Reshaping a nanobody against archaeal ribonuclease P

The starting design is a 120-residue nanobody, modelled with all three CDR loops and part of its framework against a protein of archaeal ribonuclease P. Structures are computed, and every verdict on binding comes from a predicted interface score.

Target: MPRSRSKKNRRKQRAHAHSAHLSSLLLDSSMPMAVRHNAARHLRKVSMRHRISLISSINHAICRNCQSALIPGKSSRVRIRSGIRCTTCLNCGHVRRFGSQSKSGGGYDF

Starting design: QVQLQESGGGLVQAGGSLRLSCAASGSIYFIYYDDWDRQAPGKQRELVATIDYLGGTAYADSVKGRFTISRDNAKNTVYLQMNSLKPEDTAVYYCNALVLLSSGRSGKYWGQGTQVTVSS

Here is the predicted structure of the unmutated complex.
Amino acid sequence: MPRSRSKKNRRKQRAHAHSAHLSSLLLDSSMPMAVRHNAARHLRKVSMRHRISLISSINHAICRNCQSALIPGKSSRVRIRSGIRCTTCLNCGHVRRFGSQSKSGGGYDF
Amino acid sequence: QVQLQESGGGLVQAGGSLRLSCAASGSIYFIYYDDWDRQAPGKQRELVATIDYLGGTAYADSVKGRFTISRDNAKNTVYLQMNSLKPEDTAVYYCNALVLLSSGRSGKYWGQGTQVTVSS
């Protein structure tokens, strides 16, 4: 029991460190697009495998349909329609809407 | 913590101009985007302008060509230049930002709002 809990804590701590590293790659505009796309896909995998919530800024940067990185002006397009942010993934065409009335800082639930 | 401070609101005649400012302070690591929203009496809050960390902008159709959003990264300040103002632009204007804090937390932070009143 104690060893299992200690091993579980170390895995989750390493997963958080890995998620932070992948997030830094995703947000770094000096990185090649292939690296940023790969970071986005791996961030989703790490989040699901280890049940780590992605922070809201990272959730805005990953396509929910194809997991491509959403880089404004390159791999995504932002428009305002009827007072609502609409982000289109240019890889798969998925549109995500972010309502302006939401008070939470996290993700799609806006 | 993060604080957003708005300024530049006021009373102006139709056809006039105002420049709103929103200064961000606190333990900010990264700002993903900055927005200006507005809410008129009895209406829902609406997004009118946004600027992302790469400098890309988008506008609501009702303000395109009249409003310009810009950002001074050195001052962590975002601006809304509002020209050719109409009475229907009368609203409380809120700045907000999607922020990654130095602590690793992320969230959307809002200013208190500034009143813009456009008289005919």

Numbering is sequential along each chain, not by an antibody scheme, and residues are the binder's unless marked as the target's. Phe30 and Tyr32 cover target Leu27, while Asp35 and Thr50 engage target Arg85. Leu47 and Ala58 rest on the strand carrying target Ile80, and CDR3 meets the helix around target Ser57. Each mutant is compared with the working design, the best so far.

Q: What do F30V, Y53F and K108F do?

A: Predicted affinity is lower. Val30 in CDR1 nearly loses target Leu27, and Phe53 in CDR2 lacks the hydroxyl that bonded to target Arg36. Phe108 in CDR3 gains packing around target His60, but the binder shifts and the set is dropped.

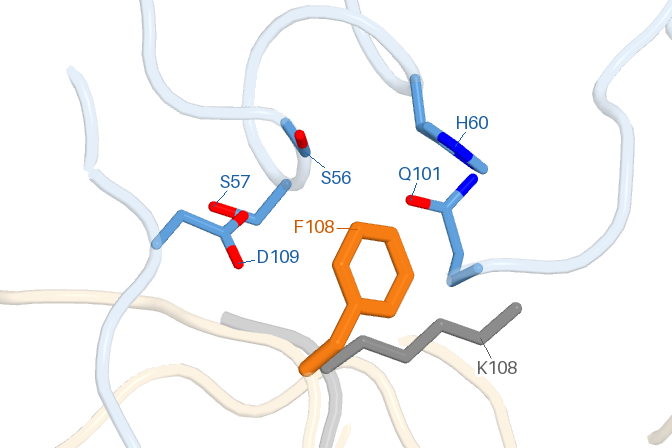
K108F near target Ser57 and His60, with the old binder on the new pose (old side chain gray, new orange, target blue). Dashes in these pictures mark polar contacts in a single prediction; the text counts only contacts that most of the models share.

Q: What about D52G, L54E and K108F?

A: The modelled interface improves, making this the working design. In CDR2, Gly52 gives up most contact with target Pro72, while Glu54 forms salt bridges to target Arg36 and Lys74, which leucine could not. Phe108 lies against target Ser57, His60 and Lys103, and in the shifted pose Asp35 and Asp37 pair with that lysine. Charge matching plausibly helps, though no swap is isolated.

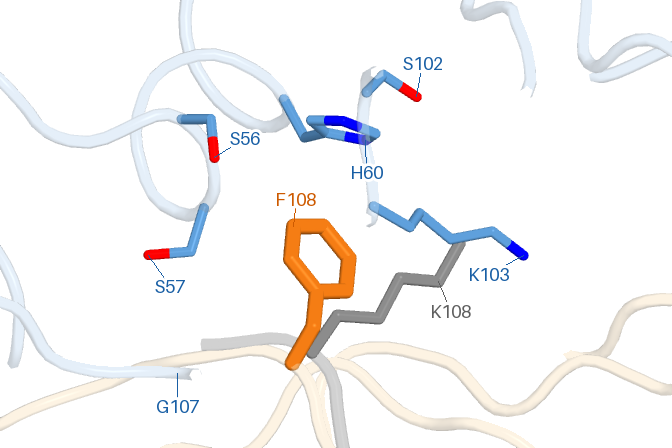
K108F near target His60 and Lys103, old binder overlaid on the new pose.

Q: How do D35Y, Y59F, L100H and G107Q fare?

A: This mutant is inferior by the score. Neutral Tyr35 forfeits the salt bridges to target Arg85 and Lys103, a likely cost. His100 leaves target Leu27 for target Ile55 and Ser57, Gln107 finds no lasting partner, and position 59 stays peripheral.

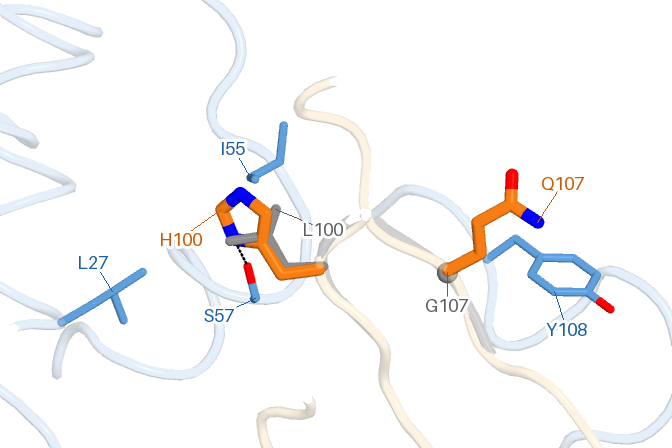
L100H and G107Q near target Ile55 and Ser57, old binder overlaid on the new pose.

Q: And T50E with Y109P?

A: By the model, binding is far less likely. No reliable pose emerges, so explanations are guesses. Thr50 hydrogen-bonded to target Arg85, where a longer glutamate may not fit despite its attractive charge. Proline removes Tyr109's means of bonding to the target backbone.

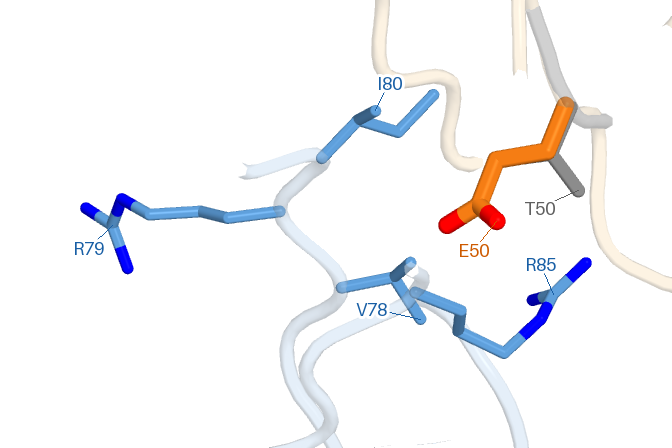
T50E placed on the earlier pose, near target Ile80 and Arg85.

Q: What follows from F30M and A58W?

A: Predicted affinity is much lower, and the placement is uncertain. Phe30 lay on target Leu27 and Ser29. Ala58 sat against target Val78 and Ile80, where tryptophan may be too bulky.

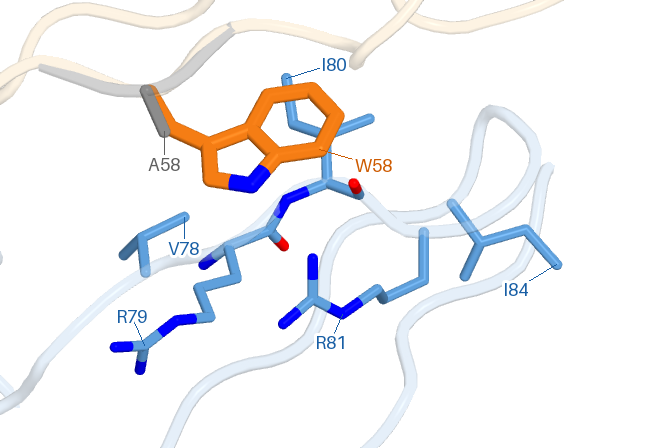
A58W placed on the earlier pose, near target Val78 and Ile80.

Q: What is the effect of R105P and F108K?

A: The score hardly moves, so the working design stays. Pro105 lets go of target Phe110, Lys108 only grazes the target, and the salt bridges to target Lys103 vanish. The contacts do not explain why this costs so little.

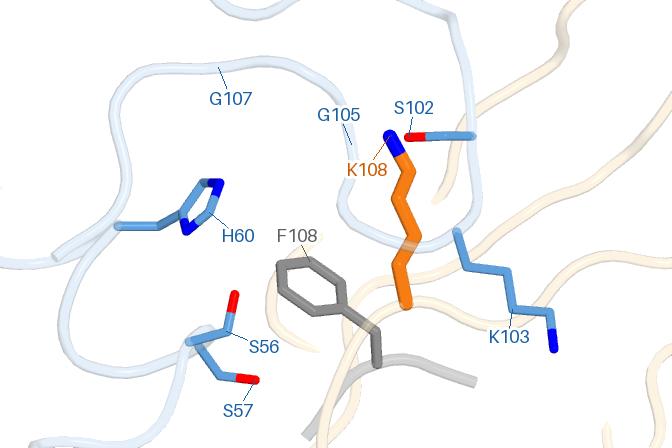
F108K near target His60 and Lys103.

Q: How about Y32F, Y33Q, S106T and F108R?

A: The modelled interface deteriorates. Phe32 cannot keep tyrosine's hydrogen bond to the backbone of target Leu70. Gln33 trades a bond to target His60 for one to target Arg85, and Thr106 loses serine's bonds. Arg108 comes close to target Arg85, suggesting charge repulsion.

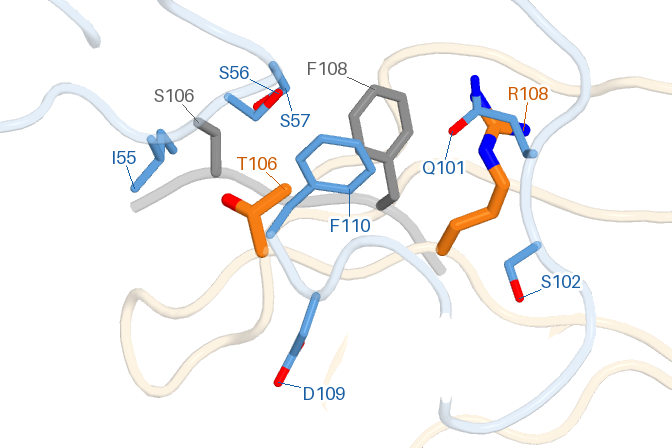
F108R and S106T near target Ile55, Ser57 and Gln101.

Q: What happens with A58F and Y109R?

A: This mutant is far inferior by the score, with no dependable pose. Another large ring at 58 points to crowding against target Val78 and Ile80. However, Arg109 also replaces a tyrosine that bonded to target Gly107, so the cause stays open.

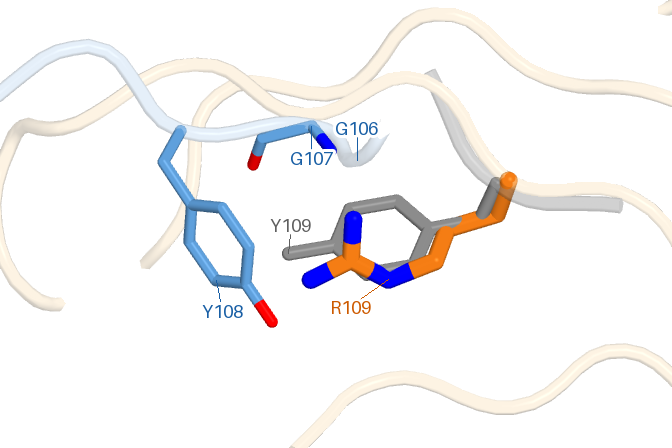
Y109R placed on the earlier pose, near target Gly107 and Tyr108.

Q: And F108Y with Y109L?

A: Predicted affinity is about level, and neither swap is kept. The pose shifts, Tyr108 hydrogen-bonds to target His60, and Leu109 swaps a backbone contact for packing on target Tyr108. Tyrosine at 109 therefore seems dispensable.

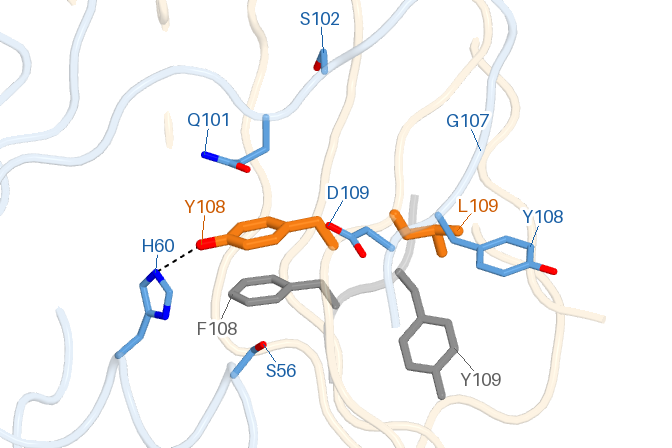
F108Y and Y109L near target His60 and Tyr108.

Q: What do F30L, Y33I, T50V and E54D bring?

A: The model finds binding much less likely and offers no trustworthy pose. Positions 30 and 33 lose the rings that met target Leu27 and Arg85. Valine lacks Thr50's hydroxyl for target Arg85, and the shorter Asp54 may fall short of target Arg36 and Lys74.

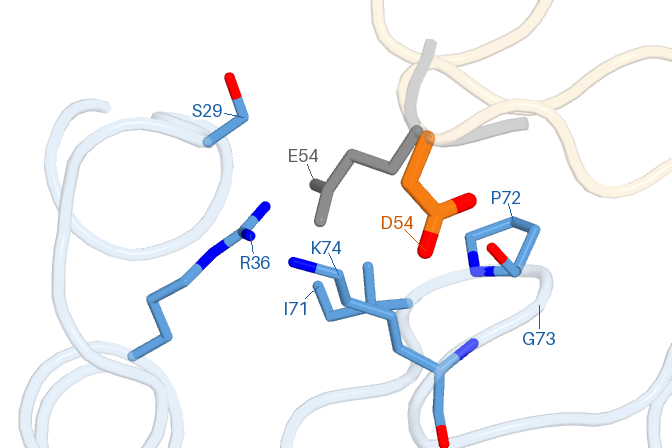
E54D placed on the earlier pose, near target Arg36 and Lys74.

Q: How do Y29R, Y59P and N96D perform?

A: The modelled interface deteriorates sharply, leaving no clear placement. Tyr29 had bonded to target Asp28 and Asn96 to target Lys103, so both new charges look complementary. Proline may distort the backbone at 59, but contacts cannot settle the cause.

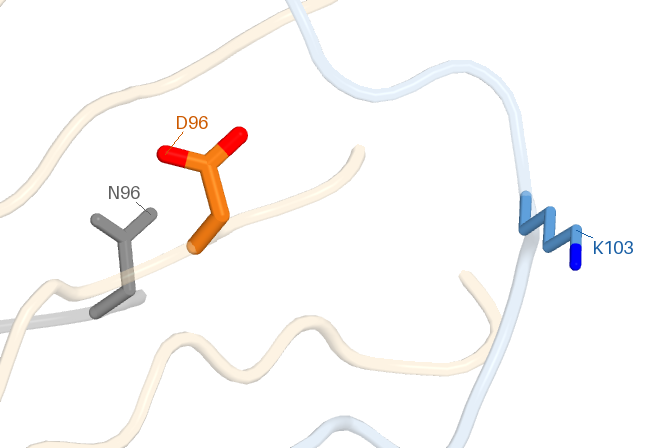
N96D with target Lys103.

Q: What comes of F30S, Y32H, Y53W and F108W?

A: Binding is about equally likely by the model, and the working design stands. Ser30 loses touch with target Leu27, and His32 keeps that contact but drops the bond to target Leu70. Trp53 moves from target Ser29 to target Ile71 and Pro72, perhaps compensating, while Trp108 still covers target His60 and Lys103.

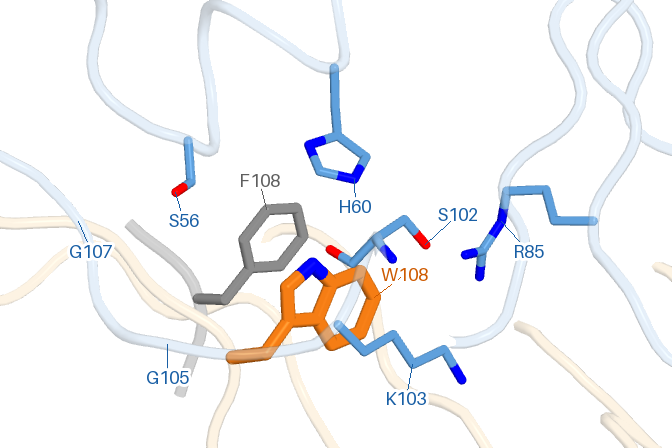
F108W near target His60 and Lys103.

Q: What about L100F and R105K?

A: The score is essentially unchanged, so these CDR3 swaps are set aside. Phe100 covers target Leu27 much as leucine did, and Lys105 moves from target Phe110 to target His16.

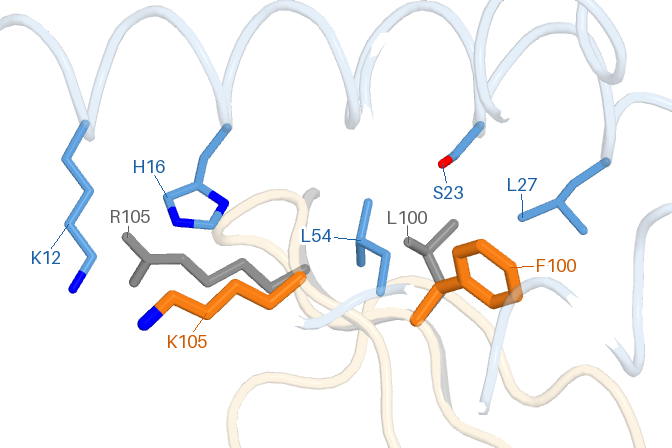
R105K and L100F near target His16 and Leu27, old binder overlaid on the new pose.

Q: How do Y29L, F30V, Y33T and L100F fare?

A: Predicted affinity is higher, and all four are carried forward. Leu29 moves from target Asp28 to target Ser23 and Ser24, Val30 holds target Leu27, and Phe100 now spans target Leu27 and Ala61. Thr33 gives up the bond to target His60. Smaller CDR1 side chains may let the phenylalanine settle, since it brought no gain alongside R105K.

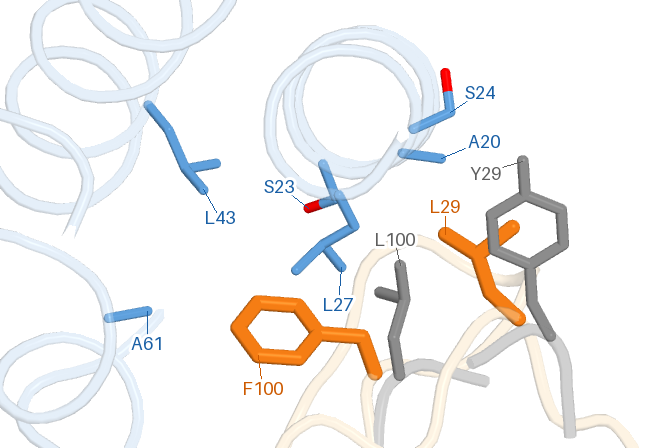
L100F and Y29L near target Ser23, Leu27 and Ala61, old binder overlaid on the new pose.

Q: What do V30I, G52D and R105K do?

A: Predicted affinity is far lower. Ile30 still meets target Leu27, and Lys105 keeps arginine's partners while adding target Asp109. Asp52 presses on target Pro72, while Glu54 loses packing on target Ser29 and Ile71, and Phe100 leaves target Ala61. R105K was tolerated earlier, so crowding at 52 or 30 seems likelier.

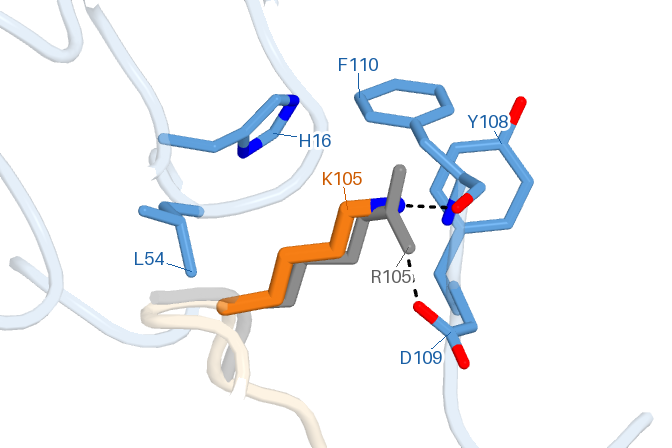
R105K near target His16, Asp109 and Phe110.

Q: And Y53F with R105Y?

A: The mutant is superior by the score and becomes the working design. Phe53 loses a hydrogen bond to target Arg36 but stays on target Leu27 and Ile71. Tyr105 leaves target His16 and Phe110 for target Ile52 and Ser53. Its ring may suit that partly nonpolar loop, though the two swaps share the credit.

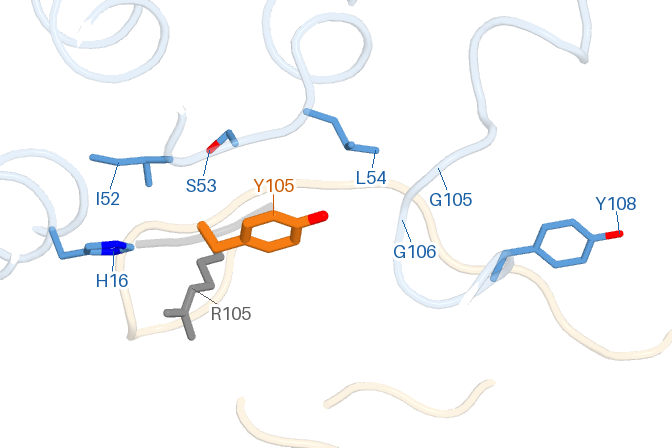
R105Y near target His16, Ile52 and Ser53.

This mutant is the best overall, far superior to the start by the score, with a confidently predicted interface. It carries Y29L, F30V, Y33T, D52G, Y53F, L54E, L100F, R105Y and K108F.

Final design: QVQLQESGGGLVQAGGSLRLSCAASGSILVIYTDDWDRQAPGKQRELVATIGFEGGTAYADSVKGRFTISRDNAKNTVYLQMNSLKPEDTAVYYCNALVFLSSGYSGFYWGQGTQVTVSS

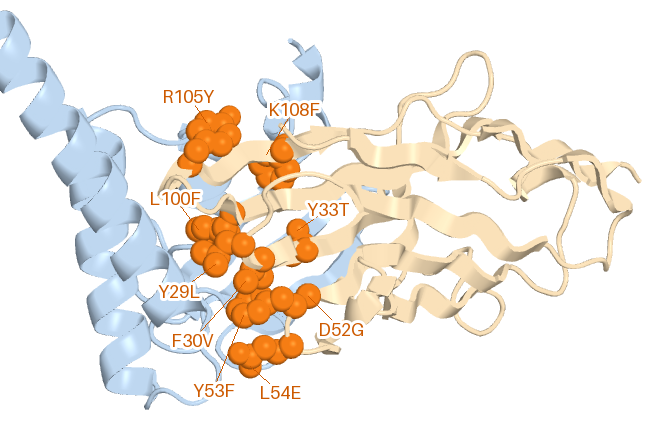
The final complex, target pale blue and binder pale orange, with changed side chains as orange spheres.

The predictions favor a hydrophobic cluster around target Leu27, built from Leu29, Val30, Tyr32, Phe53 and Phe100. They also favor acids facing the target's basic residues: Glu54 for target Arg36 and Lys74, Asp35 for target Arg85, and both Asp35 and Asp37 for target Lys103. Small hydroxyl side chains suit position 50, beside target Arg85, and position 106, beside target Ser53 and Ser57. Tyr105 adds packing at target Ile52, while position 108 accepts several rings near target His60.

The predictions disfavor bulk at 58, aspartate back at 52, arginine at 108, and replacing Thr50 or Asp35. Because swaps always came in groups, each of these preferences is an inference.